Q: What is the target, and where is its binding site?

A: It is ferrous iron transport protein A from Thermoproteota, possibly just one domain. The site combines its N-terminal loop, neighbouring strands and adjoining residues.

Q: The target sequence is: MDLGRLVPLVTMRPGQRGRIVILDVGRGKARRLMEMGLLPGETVDVVSNSIGPVVVRVRGIILALGRNVASRIWVEVM

The starting binder is this nanobody: DVQLQASGGGSVQAGGSLRLSCVASQNIFDSHPRGWYRQVPGSQRERVALIVRKAIFYAGSVEGRFTISRDNAKNSIYLQMNNLKPEDSAVYYCRAYLDRSYWGQGTQVTVSS

Predicted complex (target, then binder):
């Protein structure tokens, strides 16, 4: 299998799935995101992504992420 | 178009060290991921280490032994590889993500028992 594309989460479309690689945020915010289930290695599914927050599913939990935050989460698209 | 040139590979005995370097033909912004991948013939290329700003990723198999670093003034990224094992033998490629992904040509690392 070839490596997937590495993209910011904010650029992914509804229905796409990816594996989280890097959280490009400050240490405190990274810890908070990881506590909510957004860990490196974890799979994330994009539920919605238009003008407002990027809504994702991770470990069965729905999370709404601001677009600034979503632009700092790097994902390998599956 | 961006060109990446990797160097620093070679042959070492197990337990040895090597330092890989990768120089880009133009500026690599701190806000974009870059780092190192490796490939053994017949296998898929695997992610070894990536860096973006202060965030760093290491593959579990190399964590604690490899250190990624950068020098933005020289458009360069580095991989310090310590306590090398035969299973680290591979062609190592640097990658930078700008408007798209760019790959270096690769540098061979061979670790003998």
């Amino acid at each position: 299998m070839d490596l997937g594309r590495l993209v910011p989460l904010v650029t992914m479309r509804p229905g796409q799935r990816g594996r989280i690689v890097i959280l490009d945020v400050g240490r405190g915010k990274a810890r908070r995101l990881m506590e909510m289930g957004l860990l490196p290695g974890e799979t994330v599914d994009v539920v919605s992504n238009s003008i407002g927050p990027v809504v994702v599913r991770v470990r069965g939990i729905i999370l709404a992420l601001g677009r600034n935050v979503a632009s700092r989460i790097w994902v390998e698209v599956m | 178009d961006v060109q990446l040139q990797a160097s620093g590979g070679g042959s070492v005995q197990a337990g040895g060290s090597l330092r890989l370097s990768c120089v880009a033909s133009q500026n690599i912004f701190d806000s974009h991921p870059r780092g190192w991948y490796r490939q053994v013939p017949g296998s898929q290329r695997e992610r070894v280490a990536l860096i973006v700003r202060k965030a760093i990723f290491y593959a579990g198999s190399v964590e604690g032994r490899f250190t990624i670093s950068r020098d933005n003034a020289k458009n360069s990224i580095y991989l310090q590889m310590n306590n090398l094992k035969p299973e680290d033998s591979a062609v190592y490629y640097c990658r930078a993500y700008l408007d798209r992904s760019y790959w270096g040509q690769g540098t061979q690392v061979t670790v003998s028992s």

How are they thought to meet?

A: All structures here are computed, and each substitution's effect is inferred from those predictions rather than measured. Numbering is sequential along each chain, with no antibody scheme. The binder's CDR2 loop covers target Ile22 and Asp24, CDR1 and CDR3 meet target Trp74, and framework Arg47 forms a salt bridge with target Glu76.

Q: With the starting nanobody as the running best, how does p.Ala55Lys look for binding?

A: Poor; predicted binding deteriorates sharply. Ala55 in CDR2 rests against target Ile22, and with lysine the binder cannot be placed reliably. A long, charged side chain may not fit beside that hydrophobic residue.

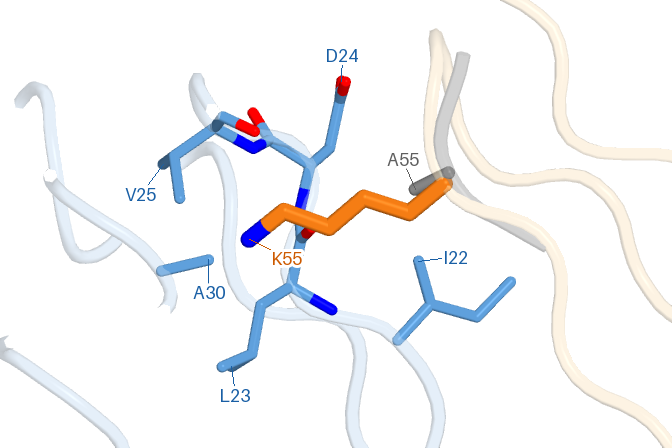
p.Ala55Lys overlaid on the earlier pose, with the old side chain gray, the new one orange and target residues, including Ile22 and Asp24, blue. Dashes in these pictures mark polar contacts in a single prediction; some don't hold up in repeat predictions, and the text doesn't count them.

Q: Does p.Val52Pro leave binding intact?

A: No, it is predicted to impair binding severely. Val52 in CDR2 touches target Ile22 and Asp24, whereas this candidate has no convincing pose. Proline may distort the loop's backbone.

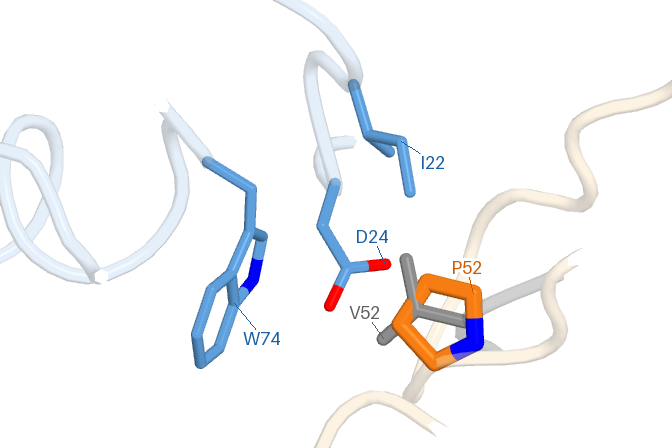
p.Val52Pro beside target Ile22, Asp24 and Trp74.

Q: How does p.Pro33Glu compare with the running best?

A: It probably underperforms by a wide margin. Pro33 in CDR1 nestles against target Leu6 and Trp74. Glutamate leaves the pose uncertain, plausibly because a charge suits that hydrophobic patch badly.

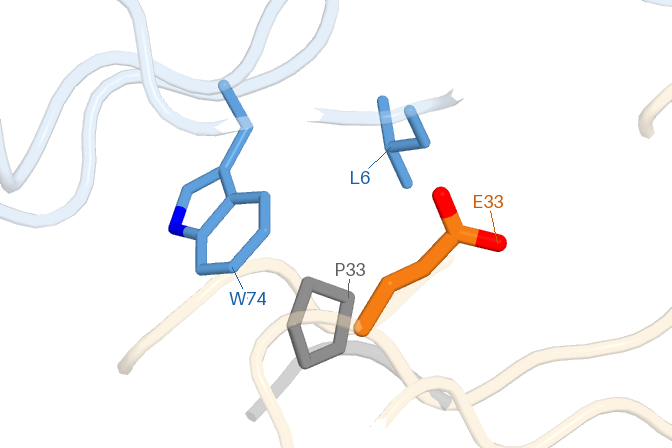
p.Pro33Glu overlaid on the earlier pose, near target Leu6 and Trp74.

Q: Is p.Val52His harmful or helpful to the complex?

A: Very harmful, the prediction suggests. No dependable arrangement replaces valine's contacts with target Ile22 and Asp24. Histidine may be too bulky and polar here.

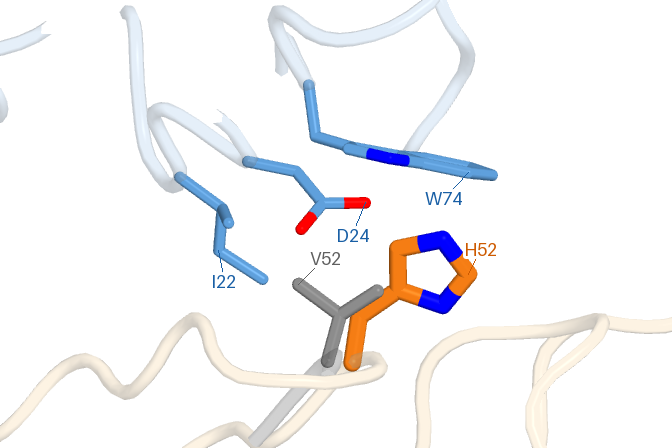
p.Val52His beside target Ile22, Asp24 and Trp74.

Q: How does p.Leu50Thr + p.Val52Ile look for binding?

A: Poor; modelled binding deteriorates. Binder Leu50 only grazes target Leu6, Val21 and Ile22, while threonine settles against Val21. Isoleucine keeps valine's partners and adds target Trp74, but binder Arg53 stops packing against target Arg72. The added contacts bring no net benefit, and neither substitution can be blamed alone.

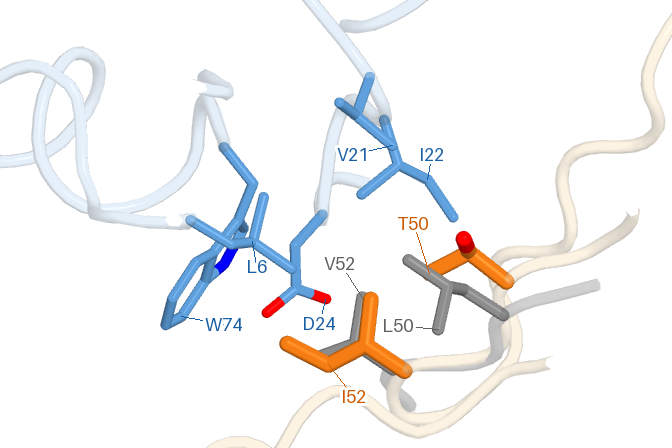
p.Leu50Thr + p.Val52Ile among target Val21, Ile22, Asp24 and Trp74.

Q: Does p.Phe57Pro + p.Tyr97Trp leave binding intact?

A: No, expected binding suffers greatly. Binder Phe57 lies against target Ile22, and binder Tyr97 against target Trp74; the candidate has no trustworthy pose. Proline could disturb the backbone, or tryptophan could crowd the interface.

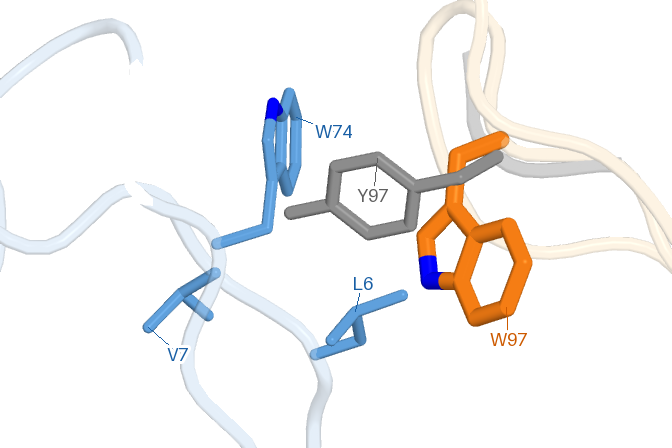
p.Tyr97Trp overlaid on the earlier pose, near target Leu6, Val7 and Trp74.

Q: Evaluate p.Leu50Trp + p.Tyr97Arg against the running best.

A: It probably falls far short. A large ring replaces the lightly touching leucine, and a charge replaces the tyrosine against target Trp74. Either might disrupt packing, but the pose is too uncertain to tell.

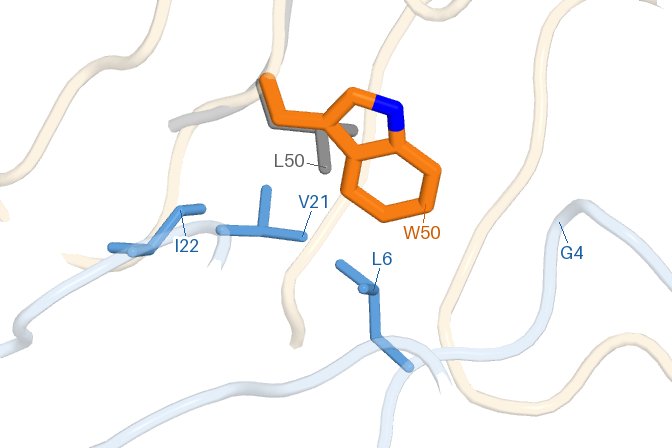
p.Leu50Trp beside target Gly4, Leu6, Val21 and Ile22.

Q: Is p.Phe29Pro harmful or helpful?

A: Helpful in the prediction, and this candidate becomes the running best. Neither residue makes lasting contact with the target, so direct contacts do not explain the gain; proline may stiffen CDR1 favorably. In this model, binder Tyr97 leans on target Leu6, and binder Phe57 on target Val21 and Ile22.

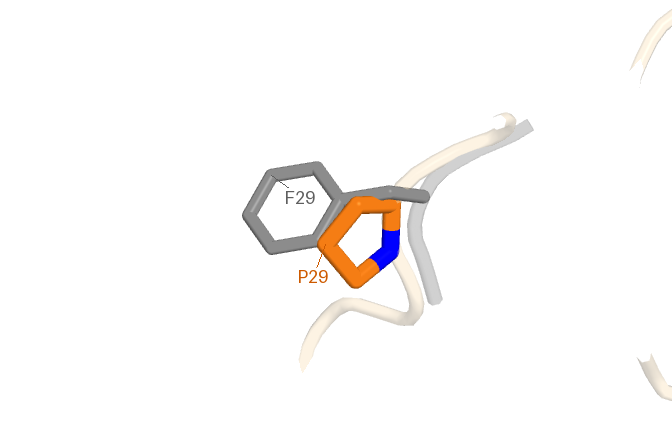
p.Phe29Pro, with no target residue near enough to draw.

Q: With Pro29 carried forward, how does p.Pro33Ile + p.Arg53Gly look?

A: Poor; computed binding drops steeply, with no reliable pose. The pair removes both the proline against target Leu6 and Trp74 and the arginine that forms a salt bridge with target Asp24. Either loss could matter.

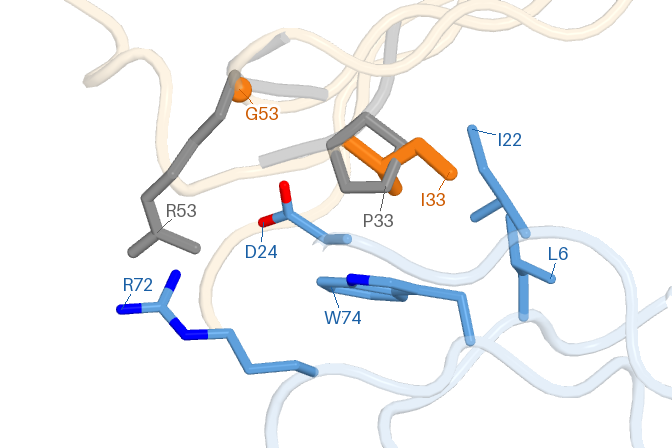
p.Pro33Ile + p.Arg53Gly near target Leu6, Asp24, Arg72 and Trp74.

Q: Does p.Leu50Tyr leave binding intact?

A: No, it badly impairs predicted binding. The new tyrosine presses on target Leu6, binder Arg95 hydrogen-bonds to the backbone of target Gly4, and binder Tyr97 regains target Trp74. However, binder Arg53 and Phe57 lose their packing against target Arg72 and Val21, respectively. The larger ring may nudge CDR2 out of place.

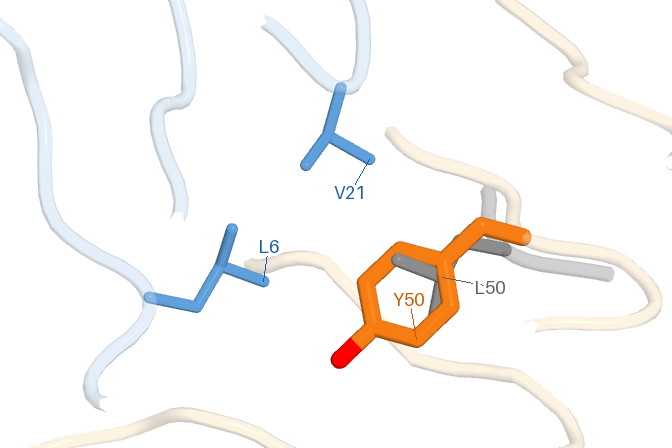
p.Leu50Tyr beside target Leu6 and Val21.

Q: How does p.Arg53Gly alone compare with the running best?

A: It probably does much worse. Arginine packs against target Asp24 and Arg72 and pairs with the aspartate's charge, while glycine merely brushes Asp24. Binder Tyr97 picks up target Trp74 without compensating. The salt bridge and packing seem to outweigh any repulsion between the two arginines.

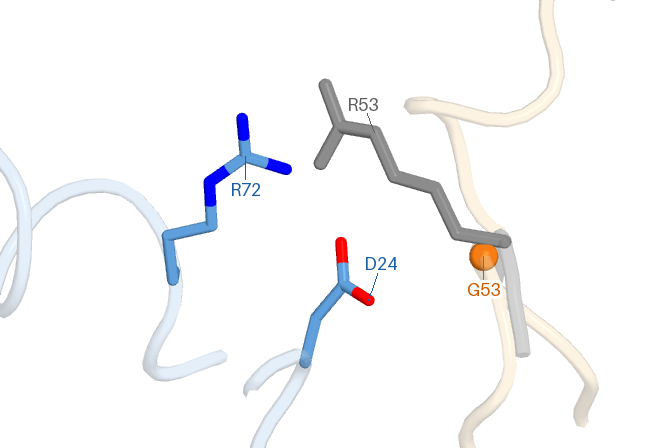
p.Arg53Gly beside target Asp24 and Arg72.

Q: Is p.Phe57Lys harmful or helpful?

A: Neither; it is predicted to be roughly neutral and is not kept. Lysine loses target Val21 but retains Ile22, and binder Arg95 gains a hydrogen bond to the backbone of target Gly4. Lysine's hydrocarbon stem may partly stand in for the ring.

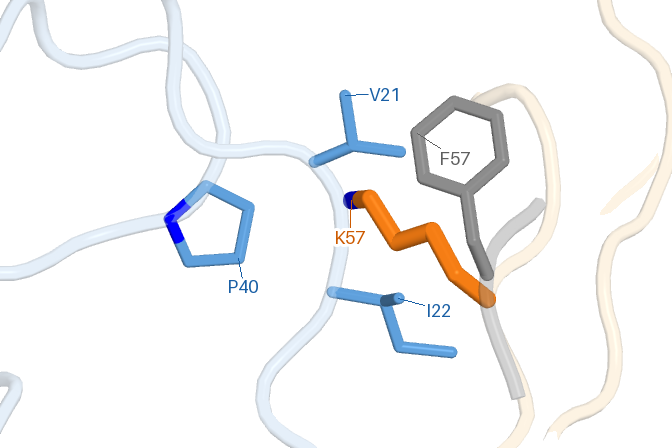
p.Phe57Lys beside target Val21, Ile22 and Pro40.

Q: How does p.Arg95Gly + p.Tyr97Asn look for binding?

A: Unremarkable, with modelled binding about the same, so the running best stays. In CDR3, glycine gives up arginine's faint contact with target Gly4. Asparagine keeps tyrosine's contact with target Leu6 and adds a hydrogen bond to its backbone. Neither large side chain appears essential.

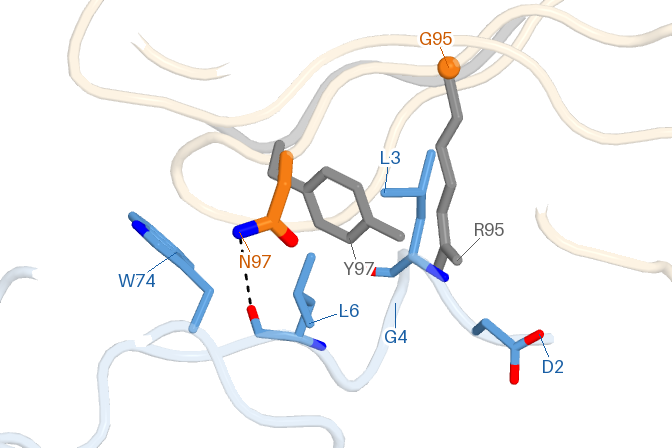
p.Arg95Gly + p.Tyr97Asn near target Gly4, Leu6 and Trp74.

Q: Does p.Phe57Arg leave binding intact?

A: Yes, predicted binding is essentially untouched, and the substitution is not adopted. Arginine keeps target Ile22, reaches target Pro40, and trades packing against target Val21 for a hydrogen bond to its backbone. Again, a long side chain seems an adequate replacement.

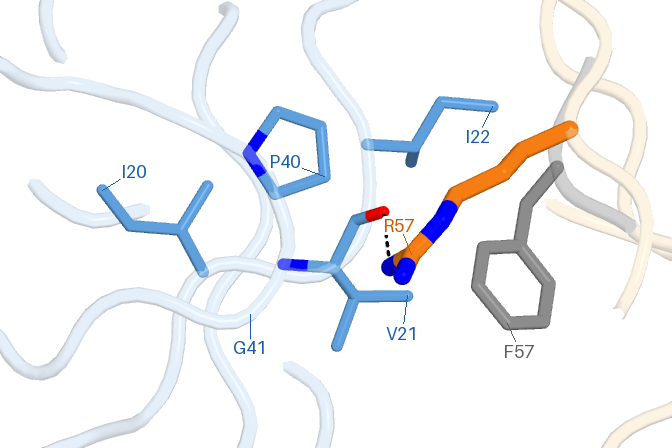
p.Phe57Arg beside target Val21, Ile22 and Pro40.

Q: Evaluate p.Val52Glu + p.Arg53Glu against the running best.

A: It probably underperforms heavily, and no credible pose emerges. Both original residues touch target Asp24, so two glutamates would likely turn attraction into repulsion, while also putting a charge beside hydrophobic target Ile22.

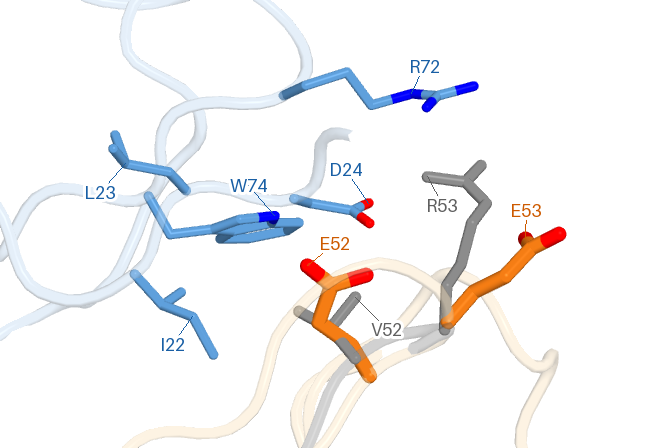
p.Val52Glu + p.Arg53Glu overlaid on the earlier pose, near target Ile22, Asp24 and Arg72.

Q: Is p.Pro33Asp + p.Arg95Ser harmful or helpful?

A: It is expected to be very harmful, and the binder's placement becomes unclear. Binder Arg95 only skims target Gly4, so putting a charge where proline meets target Leu6 and Trp74 is the likelier cause, though this pair does not isolate it.

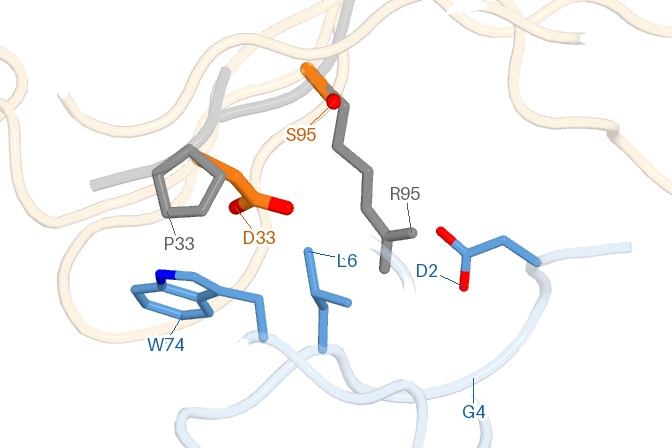
p.Pro33Asp + p.Arg95Ser overlaid on the earlier pose, near target Gly4, Leu6 and Trp74.

Q: How does p.Arg95Gln + p.Tyr97Asp look for binding?

A: Promising: predicted binding improves, making this the running best. Glutamine has no lasting contact where arginine grazed target Gly4. Aspartate keeps tyrosine's contact with target Leu6, hydrogen-bonds to its backbone and also lies against target Arg5. The pose shifts, and the backbones of binder Leu98 and Asp99 gain hydrogen bonds to that arginine. A more negative CDR3 may suit this positive residue, but the credit belongs to the pair.

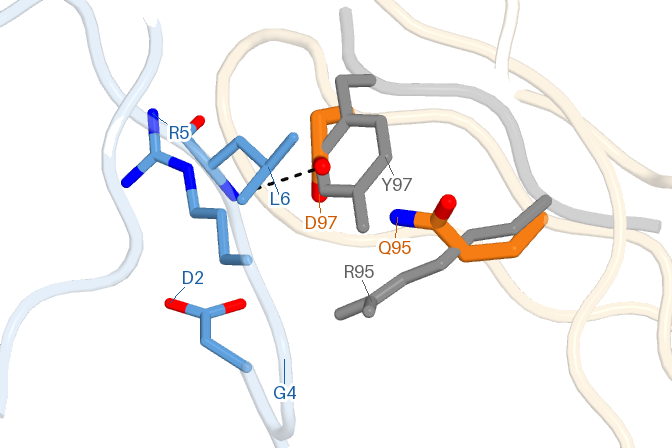
p.Arg95Gln + p.Tyr97Asp near target Asp2, Gly4, Arg5 and Leu6.

Q: From there, does p.Asp97Ile + p.Leu98Asp leave binding intact?

A: No, it impairs computed binding. Isoleucine still touches target Leu6 but loses the hydrogen bond, and binder positions 97 to 99 all let go of target Arg5. Binder Arg45 and Ala55 gain contact with target Leu3 and Ile22, respectively, while binder Leu50 leaves Ile22. The lost hydrogen bonds plausibly explain the decline.

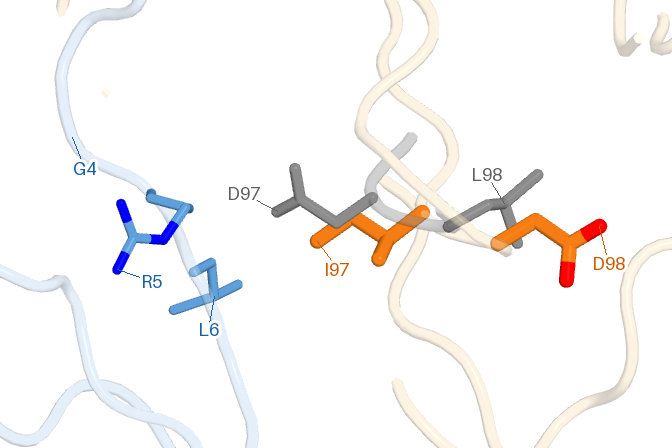
p.Asp97Ile + p.Leu98Asp near target Gly4, Arg5 and Leu6.

Q: Which design is best overall?

A: The one carrying p.Phe29Pro + p.Arg95Gln + p.Tyr97Asp. It is predicted to bind far better than the start, with a confidently modelled interface.

Its sequence is: DVQLQASGGGSVQAGGSLRLSCVASQNIPDSHPRGWYRQVPGSQRERVALIVRKAIFYAGSVEGRFTISRDNAKNSIYLQMNNLKPEDSAVYYCQADLDRSYWGQGTQVTVSS

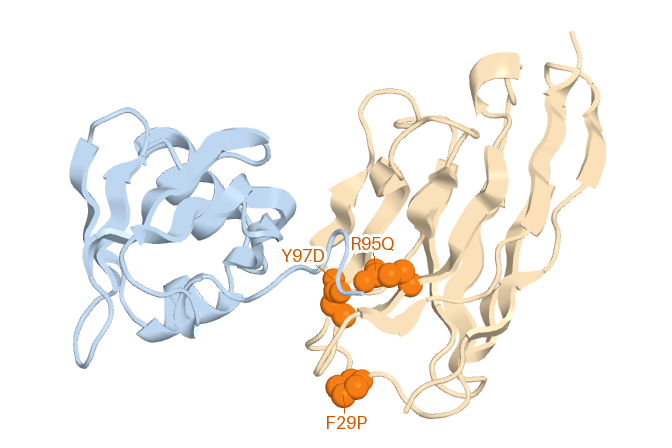
The whole final complex, with the target pale blue, the binder pale orange and binder Pro29, Gln95 and Asp97 as orange spheres.

Q: What does this target want from a binder?

A: The predictions favor compact, nonpolar side chains on its hydrophobic patch: binder Pro33 against target Leu6 and Trp74, and binder Leu50 and Val52 against target Ile22. Around these, binder Arg53 and Arg47 supply positive partners for target Asp24 and Glu76. Binder Asp97, together with Gln95, is favored for engaging target Arg5 and Leu6, and binder Pro29 helps without steady contact. Binder position 57 accepts phenylalanine, lysine or arginine, all of which reach target Ile22.

In the binder, the predictions argue against acidic residues at 33, aromatic bulk at 50, proline or histidine at 52, losing the arginine at 53, lysine in place of the small Ala55, and substitutions that cost CDR3 its hydrogen bonds to the target's N-terminal loop.